# Antibody Fv changes against COG2929

The target was the bacterial protein COG2929, possibly a single domain of it.

Target sequence: MKITWSEEKNIELESLRGLNFEMVLAAIDDGKILADEQHPNLKDYGHQRILILNIDGYAVTVPYVINNNEIFLKTMFKDRKIQRRYYGK

Starting Fv, numbered sequentially along each chain: VH: QVQLVQSGAEVKKPGASVKVSCKASGYTFAKYFTHWVRQAPGQGLEWMGYILPAYGLIKYNEKFRGKATMTSDTSASTAYMELSSLRSDDTAVYYCARNDPGYYSSAYWGQGTTVTVSS VL: DIVMTQSPSTLSASVGDRVTITCKASQDIYTMLAWYQQKPGKAPKLLISDADSLQSGVPSRFSGSGSGTEFTLTISSLQPDDFATYFCQQTAEEPLTFGQGTKLEIK

Modelled complex:
Amino acid sequence: MKITWSEEKNIELESLRGLNFEMVLAAIDDGKILADEQHPNLKDYGHQRILILNIDGYAVTVPYVINNNEIFLKTMFKDRKIQRRYYGK
Amino acid sequence: QVQLVQSGAEVKKPGASVKVSCKASGYTFAKYFTHWVRQAPGQGLEWMGYILPAYGLIKYNEKFRGKATMTSDTSASTAYMELSSLRSDDTAVYYCARNDPGYYSSAYWGQGTTVTVSS
Amino acid sequence: DIVMTQSPSTLSASVGDRVTITCKASQDIYTMLAWYQQKPGKAPKLLISDADSLQSGVPSRFSGSGSGTEFTLTISSLQPDDFATYFCQQTAEEPLTFGQGTKLEIK
């Protein structure tokens, strides 16, 4: 399944957070998926899912949607609550 | 330290335009998002868009596309917002703001520029 | 557009009271919510980013909580300086919409 994203968003994330969507591909290839969850509000977000990845020892949350057998990455961010959930710190 | 200083108050007639400036100091202007936020008299805050000068990236709230034009001059560390075809409901205080590092939330704000549109 | 709904619109309270302001998002914004304080004639001041991260210099009586679609700002013991209007803003998806505001008034 093809993974895609907005390059404009990719630039924003690099500038904002020092993160980019290429890191998602690398983490998936390295088997660093911690979770893949469906959005709990199916009525308004039935196609939205959340990847949680280990990137450089941090839990990184990646909301995405599936369109026509393509994965579209919406954004990515670090979350200390999720970090504690998976690493106990 | 980080400071945003905006141009002074403007009084305009309907149909005119106005260009508000926002001069940044204390940081590398081009590397941060500069947001524009409006507040009509007695009303809440309304996000208008942002500019990221290092990449020439500009995002508008679609509500203001065609009304607002955001530009920047990196050599002067200054962001600009021009409002065209002014109407009385464009009367508001217009703020510029710089993002909190790592977030889109705005940690540093200009003092605001009051634009009054009246006959 | 993500609609942010604050409650209450106006809150009357006394010095020393514990107050809670709620912000609800029309869709999941994860933890991507900021709280601002604004006094008349002044620019907004960022209090909290990322739902619960207190900005430097903000008194510890301010706290934020929540994730998903429901968020709260709590002031544990109201001080005279805290009478102001409070706004939430979602930062998950453009346009980066604000709540309509909650005016906190002295009783």

All structures and effects on binding described here came from computational prediction, not from experiments.

## Heavy-chain p.Tyr55Arg; light-chain p.Thr31Phe and p.Met32His

The modelled interaction got stronger, and this candidate replaced the start as the incumbent. In CDR-H2, heavy-chain Arg55 still lay against target Ile11 and added a salt bridge to Glu14 and a hydrogen bond to Ser15. In CDR-L1, light-chain Phe31 covered target Phe77, Asp79 and Arg80, a patch threonine had only grazed, while His32 took over methionine's contact with Phe77. Some hydrogen bonds elsewhere were exchanged, and no single change could be credited.

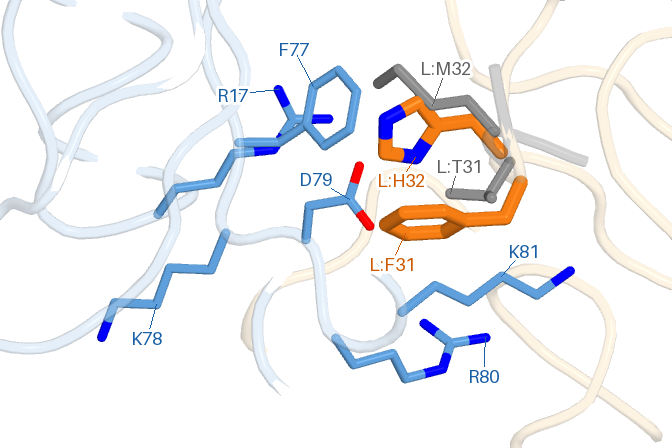
Light-chain p.Thr31Phe and p.Met32His, with old side chains gray, new ones orange, and target Arg17 and Phe77 through Lys81 blue. In every panel, a dashed line is a polar contact in that particular model; some don't hold up in repeat predictions, and the text doesn't count them.

## Heavy-chain p.Tyr103Thr

This candidate ranked higher and became the incumbent. Both residues only brushed target Leu16, but neighboring heavy-chain Gly102 recovered a backbone hydrogen bond to Leu16 that the previous candidate had lost. The smaller side chain may have let CDR-H3 settle against the target helix.

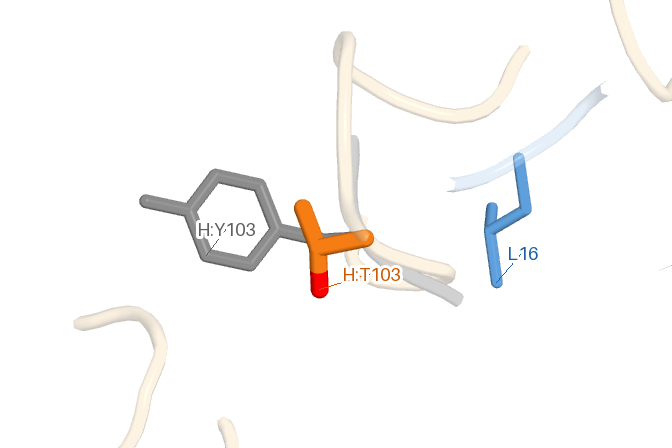
Heavy-chain p.Tyr103Thr beside target Leu16.

## Heavy-chain p.Arg55Leu; light-chain p.Asp28Leu and p.Ser53Pro

The result was a large predicted loss. Heavy-chain Leu55 gave up the salt bridge to target Glu14 and most of the contact with Ile11. Light-chain Leu28 stayed against target His39 and Tyr45 but could not keep aspartate's hydrogen bond to His39. New contacts, including light-chain Pro53 against target Arg80, apparently did not compensate.

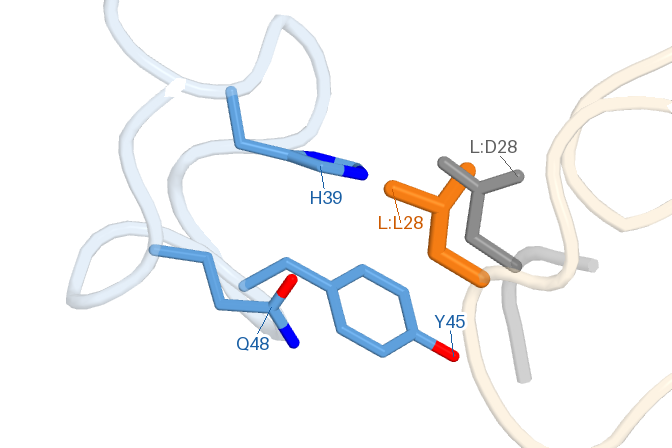
Light-chain p.Asp28Leu near target His39, Tyr45 and Gln48.

## Heavy-chain p.Asn99Trp

By the model, this candidate was far less likely to bind. Tryptophan, like asparagine, hardly reached target Leu16, but the Fv shifted. Heavy-chain Phe33, Arg55 and Leu57 lost their packing against target Leu16, Ile11 and Glu8, respectively, while other contacts formed. The bulky ring probably crowded the base of CDR-H3.

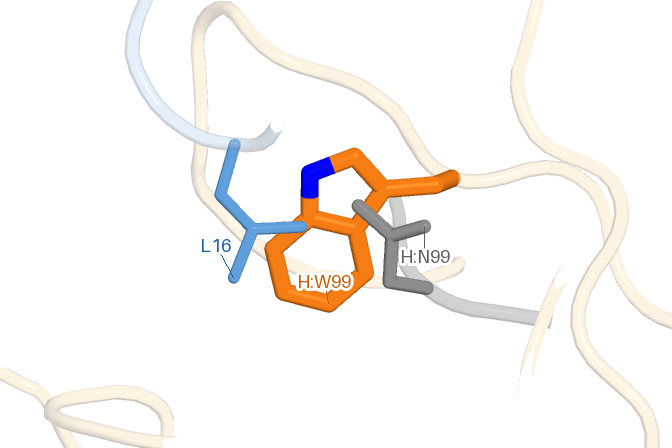
Heavy-chain p.Asn99Trp with target Leu16.

## Heavy-chain p.Arg55Tyr; light-chain p.Asp50Lys

The pair ranked far below the incumbent. Heavy-chain Tyr55 kept the contact with target Ile11 but not the salt bridge to Glu14. Light-chain Lys50 lost a backbone hydrogen bond with target Arg80, and its positive charge may have been unwelcome near that arginine. The two effects could not be separated.

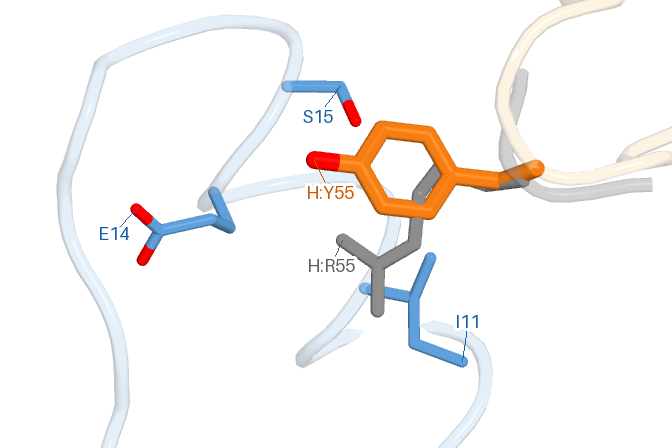
Heavy-chain p.Arg55Tyr beside target Ile11, Glu14 and Ser15.

## Heavy-chain p.Gly102Ala

The modelled interaction became much weaker. The backbone hydrogen bond to target Leu16 disappeared, the Fv moved, and heavy-chain Arg55 came away from target Ile11 and Glu14. Glycine may allow a backbone shape or a close approach that even a methyl group hinders.

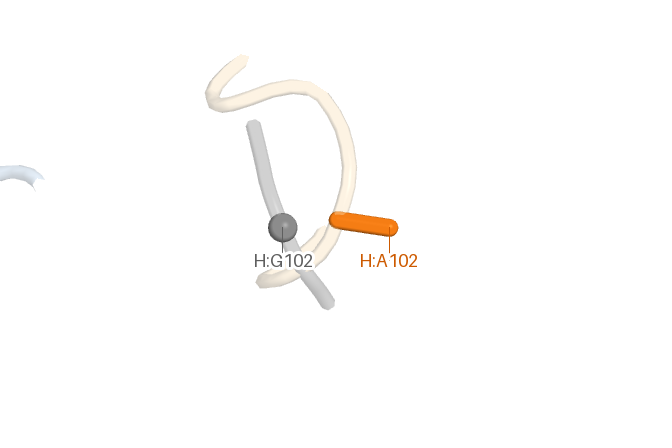
Heavy-chain p.Gly102Ala, with the old binder laid onto the new pose and no target residue near enough to draw.

## Heavy-chain p.Tyr104Ser; light-chain p.Tyr30Pro and p.Asp52Glu

These changes brought a large predicted loss, and the Fv could not be placed reliably. In the incumbent, heavy-chain Tyr104 had rested on target Glu12 and Leu16, light-chain Tyr30 had covered target Pro63 and Phe77, and light-chain Asp52 had formed a salt bridge with target Arg80. Removing both rings plausibly cost important packing, though no change was isolated.

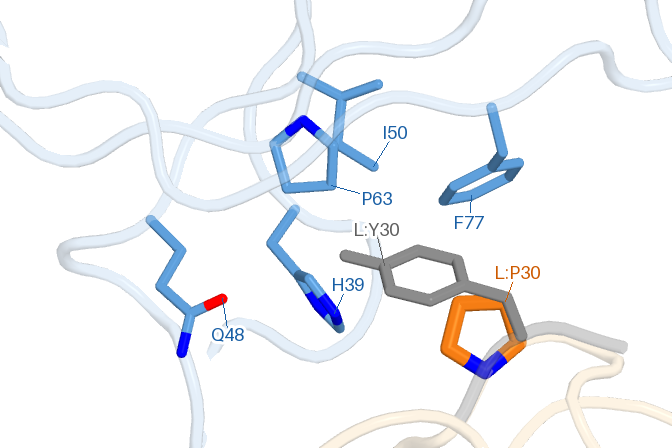
Light-chain p.Tyr30Pro laid onto the earlier pose, with target His39, Gln48, Ile50, Pro63 and Phe77.

## Heavy-chain p.Tyr104Phe; light-chain p.Ala92Tyr

A predicted gain made this candidate the incumbent. Heavy-chain Phe104 lost the hydrogen bond to target Glu12 yet still packed against Glu12 and Leu16, suggesting that the hydroxyl was dispensable. In CDR-L3, light-chain Ala92 had scarcely met target Lys9, whereas the larger tyrosine rested on Thr75. Either change, or both, could have supplied the gain.

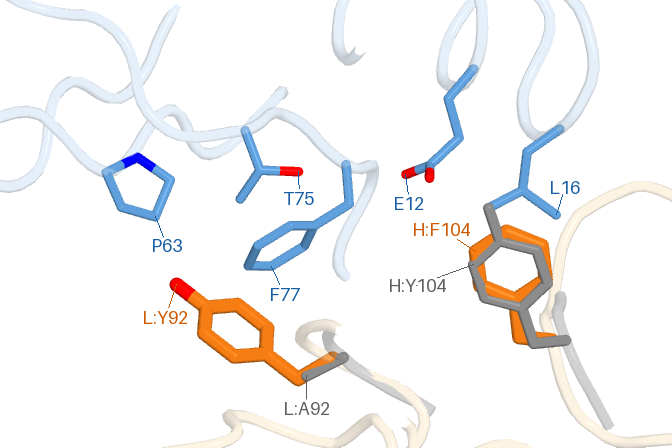
Heavy-chain p.Tyr104Phe and light-chain p.Ala92Tyr with target Glu12, Leu16, Pro63, Thr75 and Phe77.

## Heavy-chain p.Arg55Ile and p.Pro101Val; light-chain p.Gln27Tyr

This candidate ranked lower. Heavy-chain Ile55 held target Ile11 without the bridge to Glu14, and heavy-chain Val101 remained as marginal to target Leu16 as proline had been. Light-chain Tyr27 stayed on target Tyr45 and added hydrogen bonds to Gln48 and Lys74. The contacts did not single out a cause.

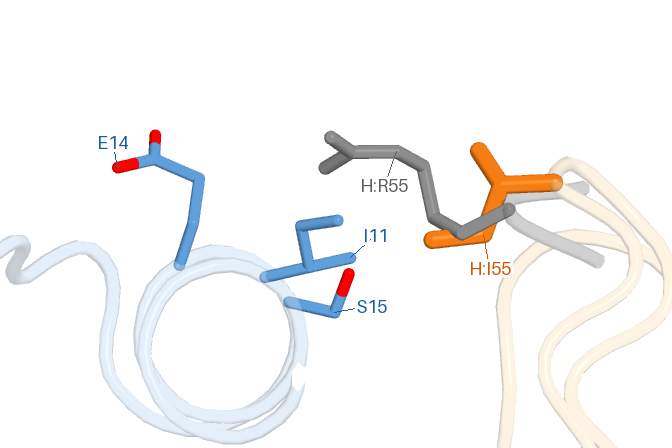
Heavy-chain p.Arg55Ile near target Ile11, Glu14 and Ser15.

## Light-chain p.Glu94Tyr

The modelled interaction got weaker. Glutamate had formed a salt bridge with target Lys9 while sitting near the like-charged Glu12. Tyrosine packed against and hydrogen-bonded to Glu12 but gave up Lys9, so the salt bridge may have been worth more than relief from the repulsion.

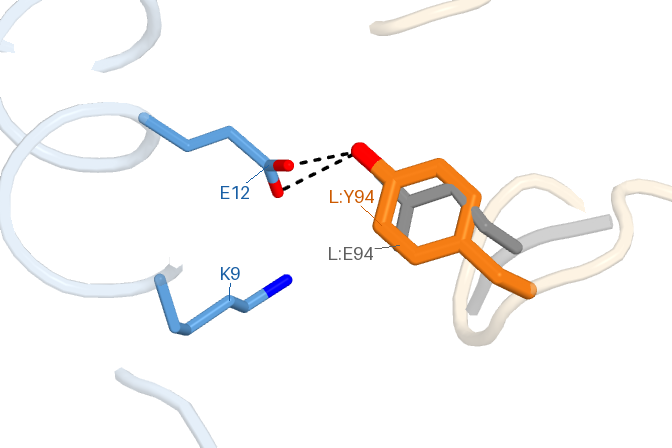
Light-chain p.Glu94Tyr with target Lys9 and Glu12.

## Heavy-chain p.Gly102Phe

Binding became far less likely, by the model, and no dependable arrangement emerged. Glycine had been bonded backbone to backbone with target Leu16, an approach that probably left no room for a ring.

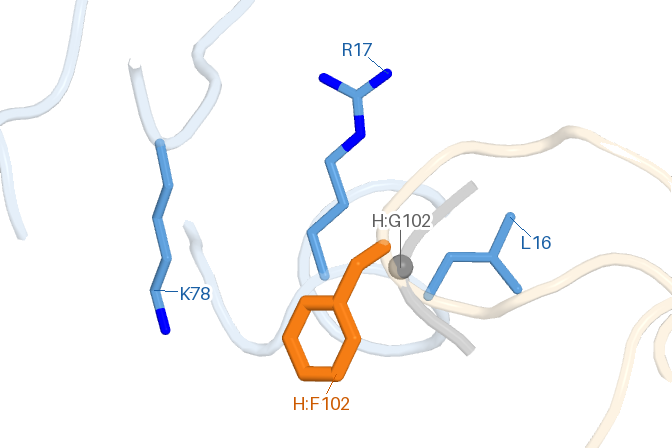
Heavy-chain p.Gly102Phe with target Leu16, Arg17 and Lys78.

## Heavy-chain p.Leu52Gly and p.Gly102Asn; light-chain p.Tyr30Asn

The candidate ranked far lower, with its position on the target uncertain. Heavy-chain Leu52 had only skimmed target Ser15, but heavy-chain Gly102 had bonded to target Leu16, and light-chain Tyr30 had covered target Ile50, Pro63 and Phe77. Replacing the glycine might have sufficed, although polar asparagine also seemed a poor match for that hydrophobic patch.

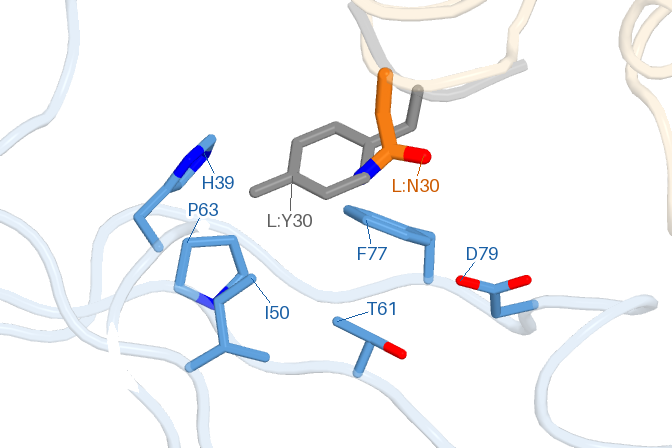
Light-chain p.Tyr30Asn with target His39, Ile50, Thr61, Pro63, Phe77 and Asp79.

## Light-chain p.Phe31Glu

The ranking hardly moved, and the incumbent stayed. Phenylalanine's packing against target Phe77, Lys78 and Asp79 gave way to a negative charge near Asp79. A backbone hydrogen bond gained between light-chain Asp50 and target Arg80 may have offset this, or the ring may have contributed little.

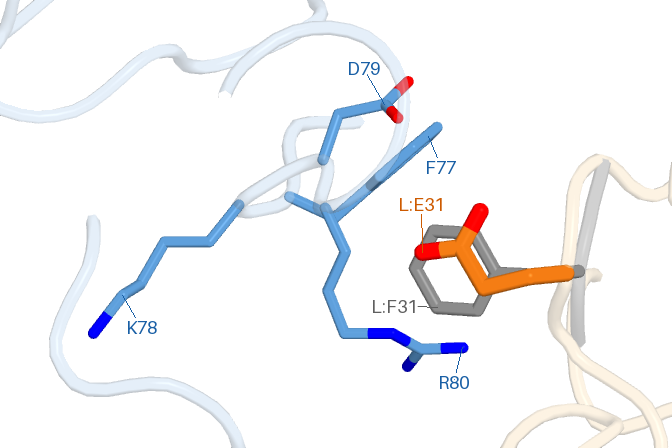
Light-chain p.Phe31Glu beside target Phe77, Lys78, Asp79 and Arg80.

## Heavy-chain p.Arg55Tyr, p.Gly102Ala and p.Phe104Leu

Together these gave a predicted loss. Heavy-chain Tyr55 lay against target Ile11 and Ser15 without the Glu14 bridge. In CDR-H3, Ala102 lost the backbone bond to target Leu16, while Leu104 still reached that residue but not target Glu12. Alanine was a likely contributor, given its earlier effect alone.

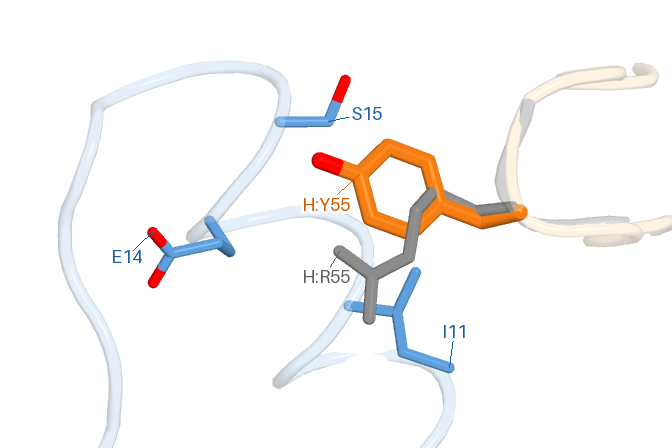
Heavy-chain p.Arg55Tyr with target Ile11, Glu14 and Ser15.

## Heavy-chain p.Pro101Lys; light-chain p.Tyr30Phe and p.Ser53Ile

This candidate ranked about level with the incumbent and was not carried forward. Light-chain Phe30 preserved the packing against target Ile50, Pro63 and Phe77, suggesting that the ring was enough. Heavy-chain Lys101 lost a faint contact with target Leu16, and light-chain Ile53 lost a hydrogen bond to target Arg80, at no evident net cost.

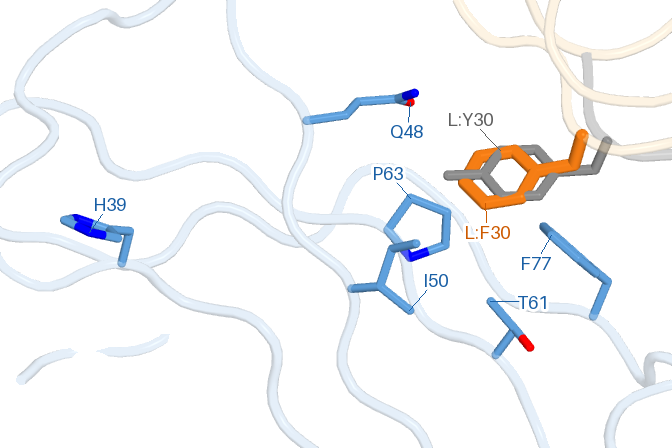
Light-chain p.Tyr30Phe among target His39, Gln48, Ile50, Thr61, Pro63 and Phe77.

## Heavy-chain p.Arg55Glu

The modelled interaction was essentially unchanged, so arginine was retained. Glutamate still packed against target Ile11 but lost the salt bridge to Glu14. That bridge therefore seemed dispensable, and its absence was unlikely by itself to explain the earlier losses involving this position.

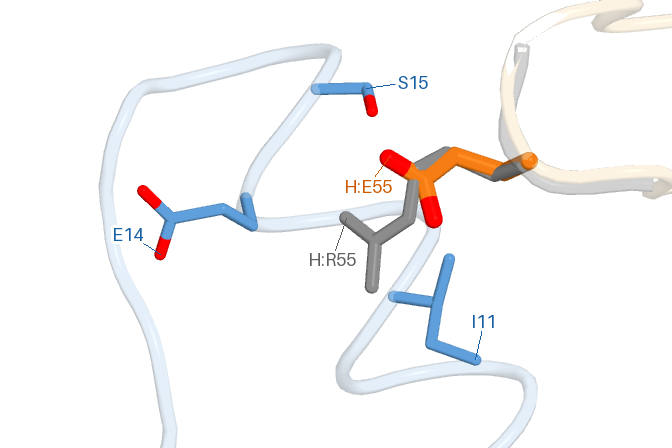
Heavy-chain p.Arg55Glu beside target Ile11, Glu14 and Ser15.

## The final design and what the predictions favored

The best design carried heavy-chain p.Tyr55Arg, p.Tyr103Thr and p.Tyr104Phe with light-chain p.Thr31Phe, p.Met32His and p.Ala92Tyr. It ranked far above the start, and its interface was predicted with confidence.

Final sequence: VH: QVQLVQSGAEVKKPGASVKVSCKASGYTFAKYFTHWVRQAPGQGLEWMGYILPARGLIKYNEKFRGKATMTSDTSASTAYMELSSLRSDDTAVYYCARNDPGTFSSAYWGQGTTVTVSS VL: DIVMTQSPSTLSASVGDRVTITCKASQDIYFHLAWYQQKPGKAPKLLISDADSLQSGVPSRFSGSGSGTEFTLTISSLQPDDFATYFCQQTYEEPLTFGQGTKLEIK

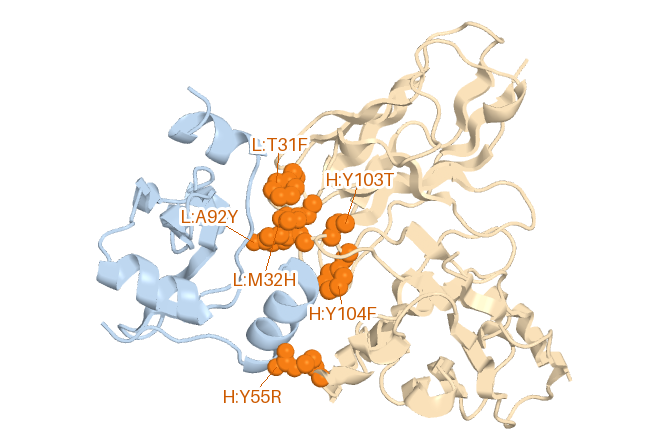
The whole final complex, with the target pale blue, the binder pale orange and side chains that differ from the start as orange spheres.

Against the target helix bearing Glu12 and Leu16, the predictions favored a close-fitting CDR-H3: glycine at heavy-chain 102, threonine over tyrosine at 103, and probably an aromatic ring at 104. Heavy-chain Phe33, Tyr50 and Leu57 also contacted this helix but were never varied. Heavy-chain 55 accepted either charge, in side chains that reached target Ile11.

On the light chain, they favored an aromatic residue at 30 over target Ile50, Pro63 and Phe77, though this was tested only in combinations, and glutamate at 94 facing target Lys9. Light-chain His32 and Tyr92 arrived in successful combinations, and Asp28, Asp50 and Asp52 were replaced only in unsuccessful ones. Light-chain 31 and 53 and heavy-chain 101 each tolerated a quite different side chain.

The predictions argued most clearly against adding a side chain at heavy-chain 102, placing a bulky ring at heavy-chain 99, and trading the light-chain Glu94 salt bridge for tyrosine's contacts.